Designing a minibinder for a cold shock protein

The site considered here, on a CspA-family cold shock protein from Bacteroidota, poses a problem of mixed chemistry. Its strands and loops present aromatic and aliphatic side chains among charged groups and polar backbone. A binder has to shield the greasy parts from water without leaving the polar ones buried and unpaired.

The target sequence: MRIRGIVRYITLETGFWGIESEDGEKYIPVNMPEQLKNEGRQVEIEAETVGSMSGLQMWGQYVKVLSFET

The starting binder, 88 residues long: MKYRLKEVHMNISPRGVRIFLLIESEDGEEEVLLAANIPRDPENVDAFLDRAADRMKEILKQDPRFRDLLTREELRRIFAEAYREATQ

Predicted complex (target, then binder):
């Protein structure tokens, strides 16, 4: 699936990188590319959803980044 | 049901490192994501790897599906490789 949005650094727990999409959806990349680790960066990525989750933070949906454009 | 490790991911951030294990069932019908949050320790990578292995082993031990999935020593070796790749 394609996600277009803004990179956010979320300060819950020990902190993590997320993406807030234009559609208002929230995503947590398990493999966030170093090039995208900037607060407020506009990005477009190709991603796939990652399994079912148990006991993890539910700020957003976990995804694996397949490719990206900046 | 038996499970196997599919992928390991390590996300380094300013305040900490998030480590993911993606685990799948043998029949490929179920995927489970486990995560551990470990404080950064860039000046003592051995201590970081020990903490990461200990924390993830405790998480695995709490779930009967994964209790015997990986030893602490296997986890440490896997995390050392993932850390090397993430800090290239």
């Amino acid at each position: 699936m394609r996600i277009r949005g803004i990179v956010r650094y979320i300060t819950l727990e020990t902190g993590f990188w997320g993406i807030e999409s234009e559609d208002g959806e929230k995503y947590i990349p398990v493999n966030m590319p170093e090039q995208l680790k900037n607060e407020g960066r506009q990005v477009e990525i190709e991603a796939e959803t990652v399994g079912s989750m148990s006991g993890l933070q539910m700020w957003g949906q976990y995804v694996k980044v397949l490719s990206f454009e900046t | 049901m038996k499970y196997r490790l599919k992928e390991v991911h390590m996300n380094i951030s300013p305040r900490g490192v998030r480590i993911f294990l993606l685990i799948e069932s043998e029949d490929g019908e179920e995927e489970v994501l486990l995560a551990a949050n470990i404080p950064r320790d860039p000046e003592n990578v051995d201590a970081f790897l020990d903490r990461a292995a200990d924390r993830m082993k405790e998480i695995l031990k709490q779930d009967p599906r994964f209790r015997d999935l990986l030893t602490r020593e296997e986890l440490r070796r896997i995390f050392a490789e993932a850390y090397r790749e993430a800090t290239q």

Nothing here has been measured in a laboratory: structures and effects on binding are all computed. Each step makes one or more swaps in the parent sequence, meaning the best binder so far, and is judged against it.

The first step is Ser13→Ala, and in this variant the binder's predicted hold on the target is about the same. Ser13, on the binder's first strand, rests against target Tyr9 and hydrogen-bonds to it. Alanine has no hydroxyl and only brushes target Tyr9, Gly15, Phe16 and Trp17. The hydrogen bond seems to be worth little, and the parent stays.

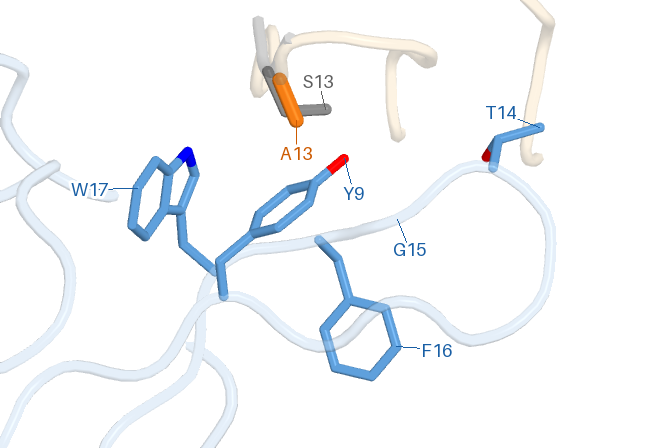
Ser13→Ala, with the old side chain in gray, the new one in orange, and target residues including Tyr9, Phe16 and Trp17 in blue. Each close-up shows one of several predicted models, with close polar atoms joined by dashes; some don't hold up in repeat predictions, and the text doesn't count them.

The next step pairs His9→Phe with Ala35→Gly, and the predicted outcome for binding is a gain. On the first strand, phenylalanine keeps the histidine's contacts with target Val30 and Asn31 and adds Lys64. On the third, glycine gives up packing against target Leu56 but forms a backbone hydrogen bond with target Ser54. Binder Phe20 also reaches target Met53. A greasier ring and a more pliable backbone could each help, but their effects cannot be separated. Both swaps enter the parent sequence.

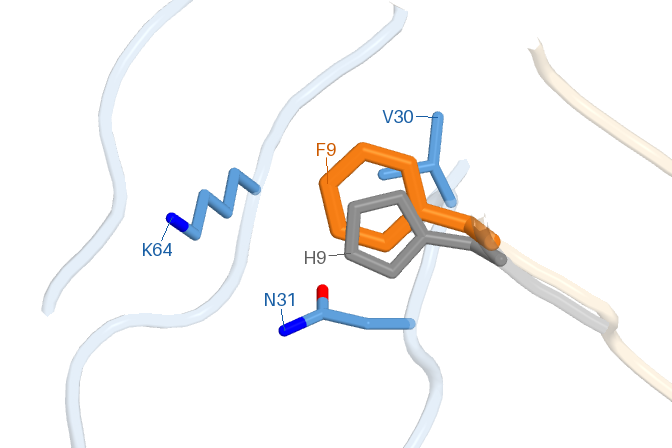
His9→Phe beside target Val30, Asn31 and Lys64.

Phe20→Arg with Ala36→Ile probably impairs binding severely. In the parent, Phe20 extends from the second strand onto target Val30, Met53, Leu56 and Tyr62, while Ala36 merely grazes that leucine. The variant cannot be placed reliably, so it offers no contacts to inspect. A charge forced into a hydrophobic patch is a likely cause, and neither swap is kept.

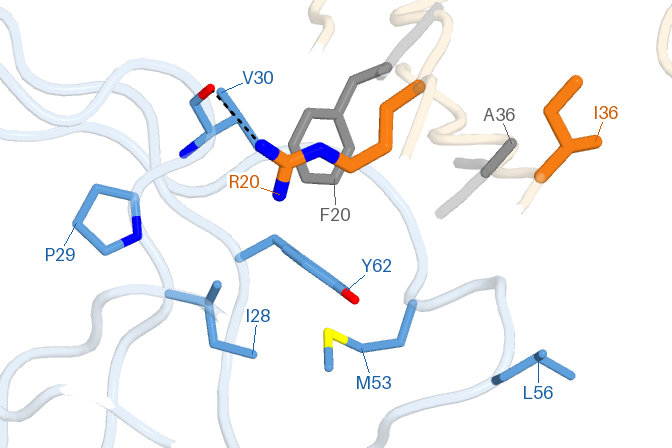
Phe20→Arg and Ala36→Ile with target Val30, Met53, Leu56 and Tyr62.

Under Glu7→Lys, Asn11→Asp, Leu33→Met and Ala36→Thr, the interface is expected to become much weaker. The parent's Glu7 forms a salt bridge with target Lys64, its Asn11 hydrogen-bonds to target Lys37 and the Pro29 backbone, and its Leu33 lies against target Val50, Met53 and Tyr62. No dependable arrangement emerges for the variant, which is discarded. Lysine facing lysine may repel, and aspartate lacks asparagine's side-chain donor, but any of the swaps could contribute.

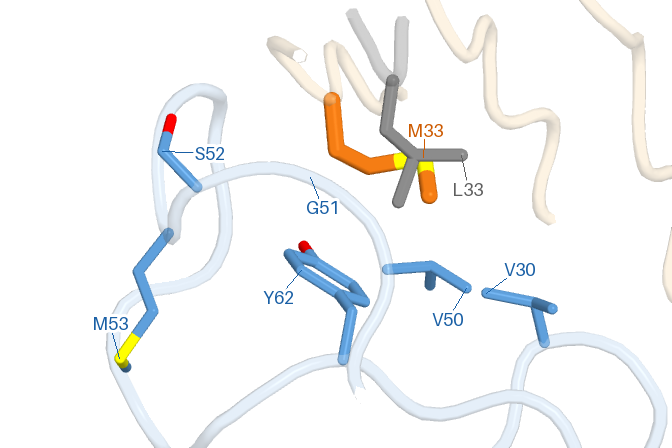
Leu33→Met among target Val30, Val50, Met53 and Tyr62.

The combination of Glu7→Ser, Phe9→Val, Ser13→Ala and Pro14→Tyr is a large predicted loss for binding. It removes the charge that pairs with target Lys64, shrinks the side chain covering target Val30 and Asn31, and alters the residues resting on target Tyr9. With the bound position uncertain, thinner coverage along the first strand is only a plausible explanation. The parent stands.

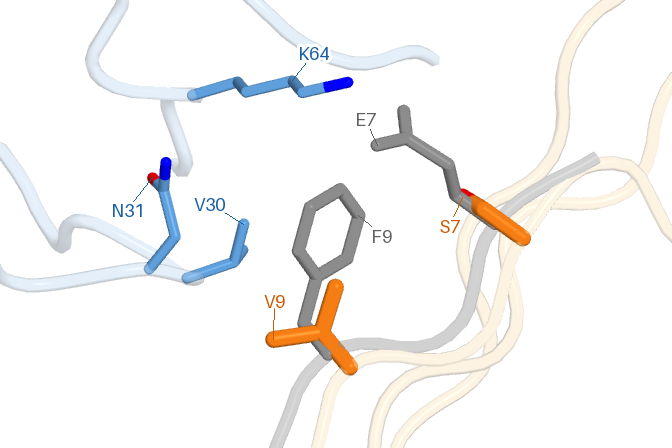
Phe9→Val and Glu7→Ser near target Val30, Asn31 and Lys64.

Ser13→Ala returns alone on the current parent, and the modelled grip is essentially unchanged. Serine packs against target Tyr9, whereas alanine only skims that ring and target Gly15. The swap is not adopted, but it seems unlikely to explain the preceding loss by itself.

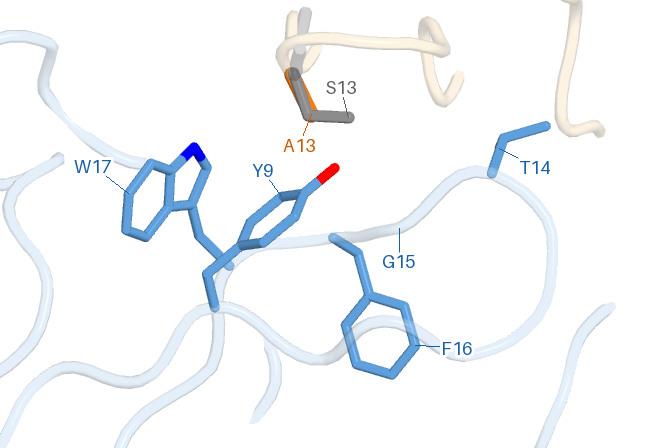
Ser13→Ala with target Tyr9, Gly15 and Phe16.

For Ser13→Ala, Arg15→Asp, Phe20→Arg and Ala36→Glu together, the computed outcome is a heavy loss against the parent. Binder Arg15, in a loop, and Ala36 have only glancing contacts beforehand, while Phe20 covers the hydrophobic patch. Again no trustworthy complex is found and nothing is kept. Suspicion returns to arginine at position 20, although the new acids may also matter.

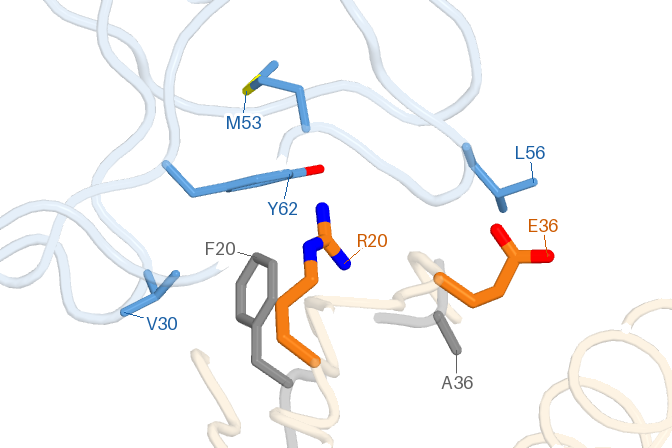
Phe20→Arg and Ala36→Glu with target Val30, Met53, Leu56 and Tyr62.

Phe20→Leu with Glu31→Pro is predicted to impair binding. Leucine still meets target Val30 but loses Met53, Leu56 and Tyr62. On the third strand, proline gains a backbone hydrogen bond to target Ser52, which the glutamate hardly touches, while binder Phe9 slips off target Lys64. The pair is dropped. Position 20 appears to need the breadth of a ring as well as hydrophobicity, though the proline may share the blame.

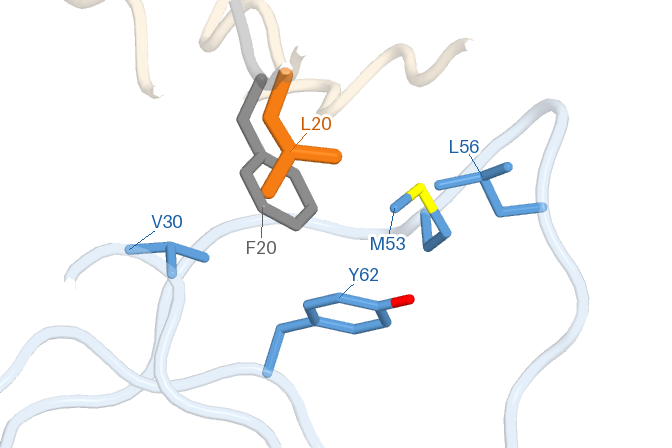
Phe20→Leu beside target Val30, Met53, Leu56 and Tyr62.

Under Phe9→Trp and Arg15→Asn, the modelled interface becomes neither clearly stronger nor weaker. Tryptophan covers target Val30, Asn31 and Lys64 just as phenylalanine does, and asparagine settles against target Thr14, which arginine only brushes. The larger ring apparently fits but finds no new partner. The parent is retained.

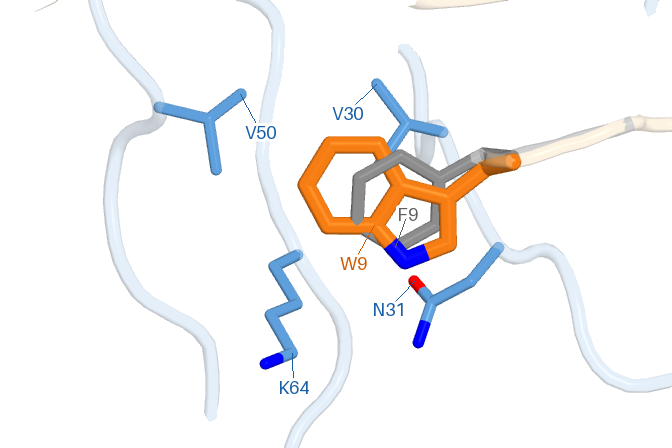
Phe9→Trp with target Val30, Asn31, Val50 and Lys64.

Pro14→Glu with Leu33→Ile is a loss for predicted binding. Glutamate largely gives up the loop proline's contact with target Tyr9. Isoleucine preserves the backbone bonds to target Ser52 and Ser54 but trades target Tyr62 for Val30, and binder Asn11 and Ile12 lose their bonds to target Lys37. A looser loop or the differently branched side chain could be responsible. Neither goes forward.

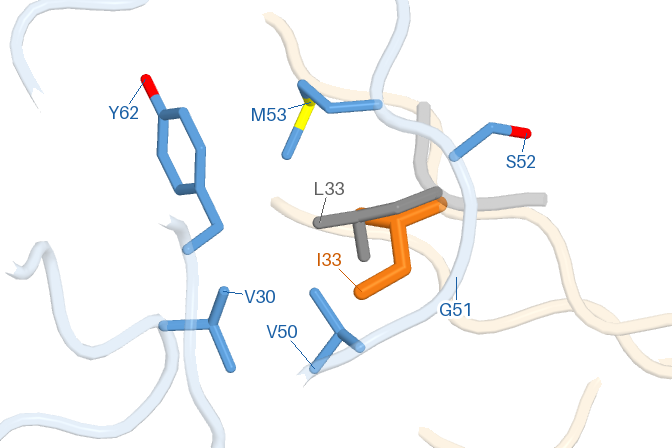
Leu33→Ile among target Val30, Val50, Ser52, Met53 and Tyr62.

In the variant carrying Ile12→Val, Pro14→Leu, Leu33→Pro and Asn37→Ser, the binder's computed hold is far weaker. The parent's Leu33 bonds through its backbone to target Ser52 and Ser54, and its Asn37 bonds to target Thr14. The variant has no convincing placement and is set aside. Proline lacks a backbone NH and suits strands poorly, making position 33 the leading suspect.

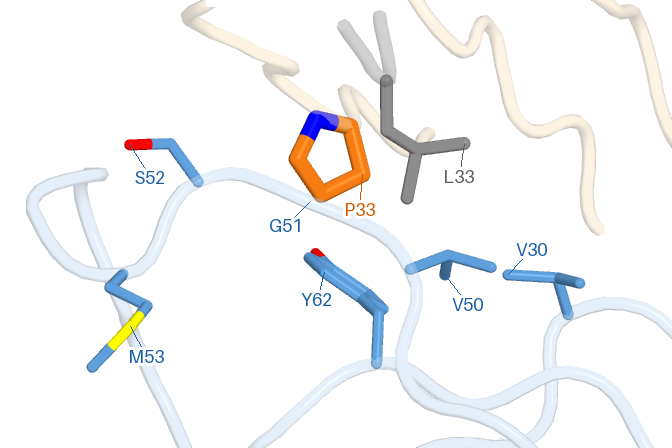
Leu33→Pro near target Val50, Ser52, Met53 and Tyr62.

For Ile12→Val alone, the predicted outcome relative to the parent is a gain. Isoleucine makes a backbone hydrogen bond to target Lys37, yet valine has no persistent target contact. Binder Leu22 gains packing on target Val50, binder Pro14 leaves target Tyr9, and binder Asn11 exchanges its bonds to target Pro29 and Lys37 for the Val30 backbone. These contacts do not readily explain the improvement. Val12 joins the parent sequence.

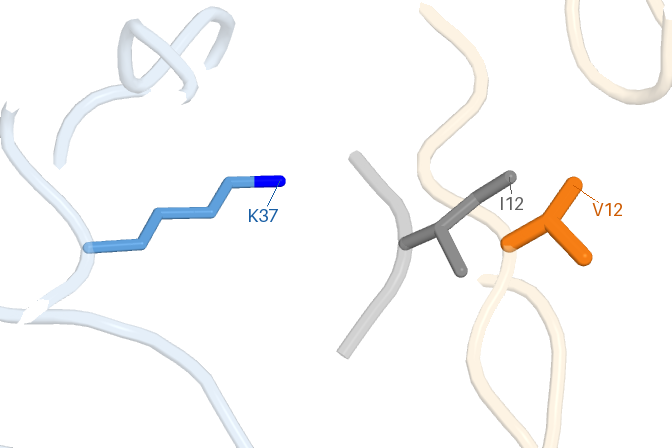
Ile12→Val beside target Lys37.

Glu7→Trp with Asn11→Ile is expected to impair binding greatly. The new side chains can make neither Glu7's salt bridge to target Lys64 nor Asn11's hydrogen bond to the target Val30 backbone, and no reliable complex results. These positions may need polar partners for the target more than hydrophobic bulk. Both swaps are rejected.

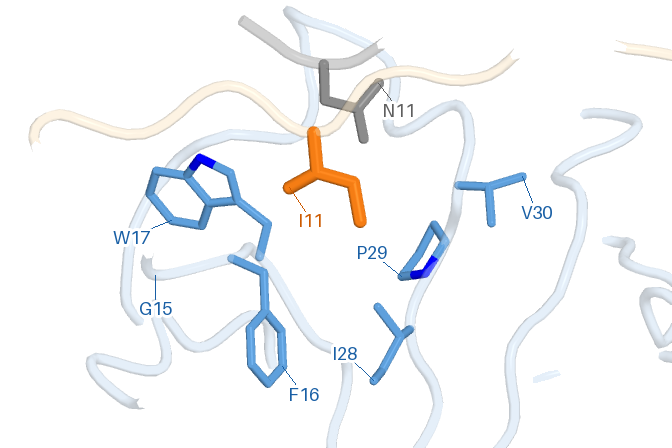
Asn11→Ile with target Trp17, Ile28, Pro29 and Val30.

Under Arg15→Lys, the interface is predicted to weaken. In this parent the arginine packs against target Thr14, and lysine does too. Binder Asn11 and Val12 even gain hydrogen bonds, so the contacts leave the loss unexplained. Arginine stays.

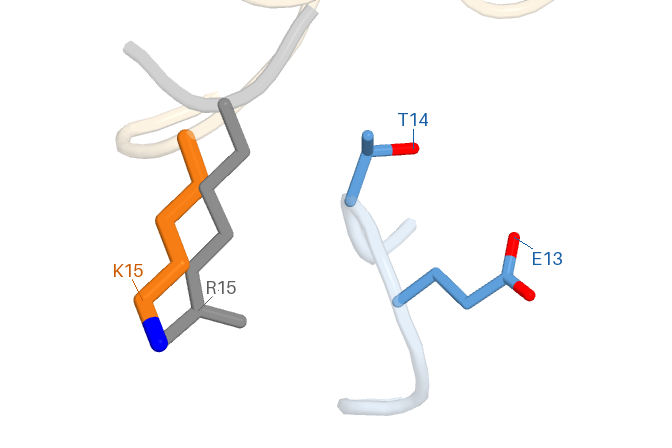
Arg15→Lys near target Glu13 and Thr14.

Together, Ser13→Ala, Arg18→Leu, Asn37→Pro and Ile38→Val are a large gain for modelled binding. Alanine now packs against target Phe16, where serine only grazes target Thr14. Leucine, on the second strand, keeps arginine's contact with target Phe16 without its hydrogen bond to Tyr62. On the third strand, proline sheds asparagine's bonds to target Glu13 and Thr14 but still rests on the threonine, which Val38 touches lightly.

Meanwhile, binder Met10 pairs backbone to backbone with target Val30, and binder Asn11 packs against target Trp17 and bonds to its backbone. Less polar surroundings for target Phe16 may let the first strand seat more closely, though no single swap can be credited. All four pass into the parent sequence.

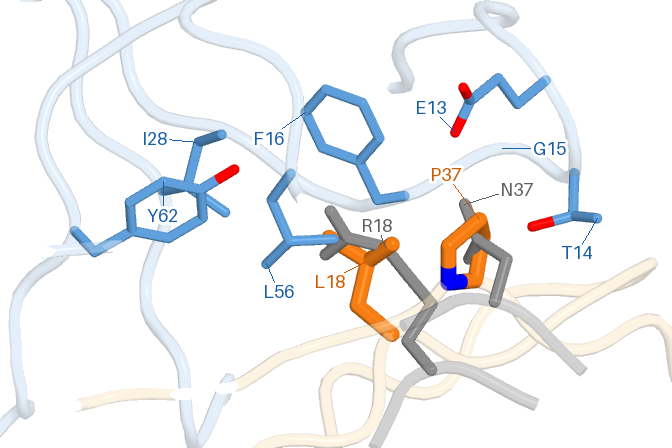
Arg18→Leu and Asn37→Pro with target Glu13, Thr14, Phe16 and Tyr62.

In the Ala13→Val variant, the binder's predicted hold is much weaker. Valine lies against target Tyr9 instead of Phe16. Binder Met10 loses its pairing with target Val30 and binder Asn11 loses target Trp17, and new contacts from binder Arg15 to target Glu13 and Thr14 do not compensate. The branched side chain probably crowds the strand out of position, and alanine is kept.

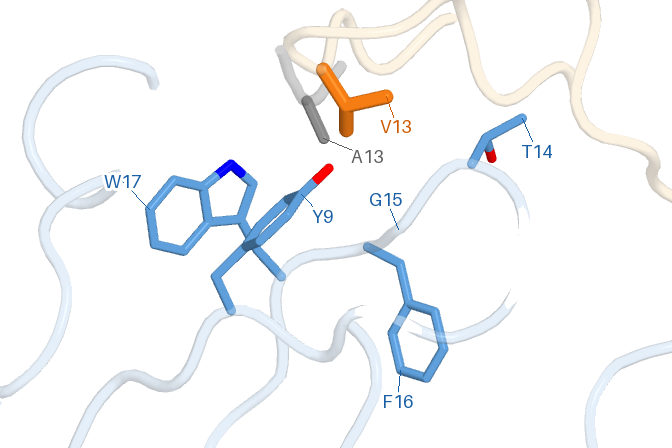
Ala13→Val among target Tyr9, Gly15, Phe16 and Trp17.

The best design overall carries His9→Phe, Ile12→Val, Ser13→Ala, Arg18→Leu, Ala35→Gly, Asn37→Pro and Ile38→Val. It is predicted to bind far better than the start, with a confidently modelled interface.

Its sequence: MKYRLKEVFMNVAPRGVLIFLLIESEDGEEEVLLGAPVPRDPENVDAFLDRAADRMKEILKQDPRFRDLLTREELRRIFAEAYREATQ

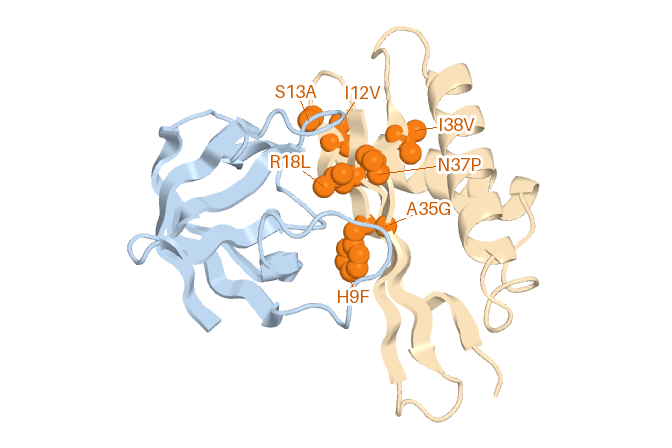
The final complex, with the target in pale blue, the binder in pale orange and side chains that differ from the start as orange spheres.

The predictions favor a binder that combines hydrophobic cover with backbone pairing. Binder Phe20, Leu22 and Leu33 cover target Val30, Val50, Met53, Leu56 and Tyr62, flanked by phenylalanine or tryptophan at binder position 9. Target Phe16 is best met by a small residue at binder position 13, alongside Leu18, with binder Pro37 against target Thr14. Valine is preferred to isoleucine at binder position 12, and arginine to lysine at 15, for reasons the contacts do not reveal.

On the polar side, the favored design joins its first strand to the backbone of target Trp17, Pro29 and Val30, helped by Asn11, pairs its third strand with target Ser52 and Ser54, and keeps Glu7 opposite target Lys64. The clearest thing to avoid is valine's extra bulk at binder position 13. The combined swaps also argue, less directly, against a charged or smaller residue at 20, proline at 33, and giving up the acid at 7 or the amide at 11.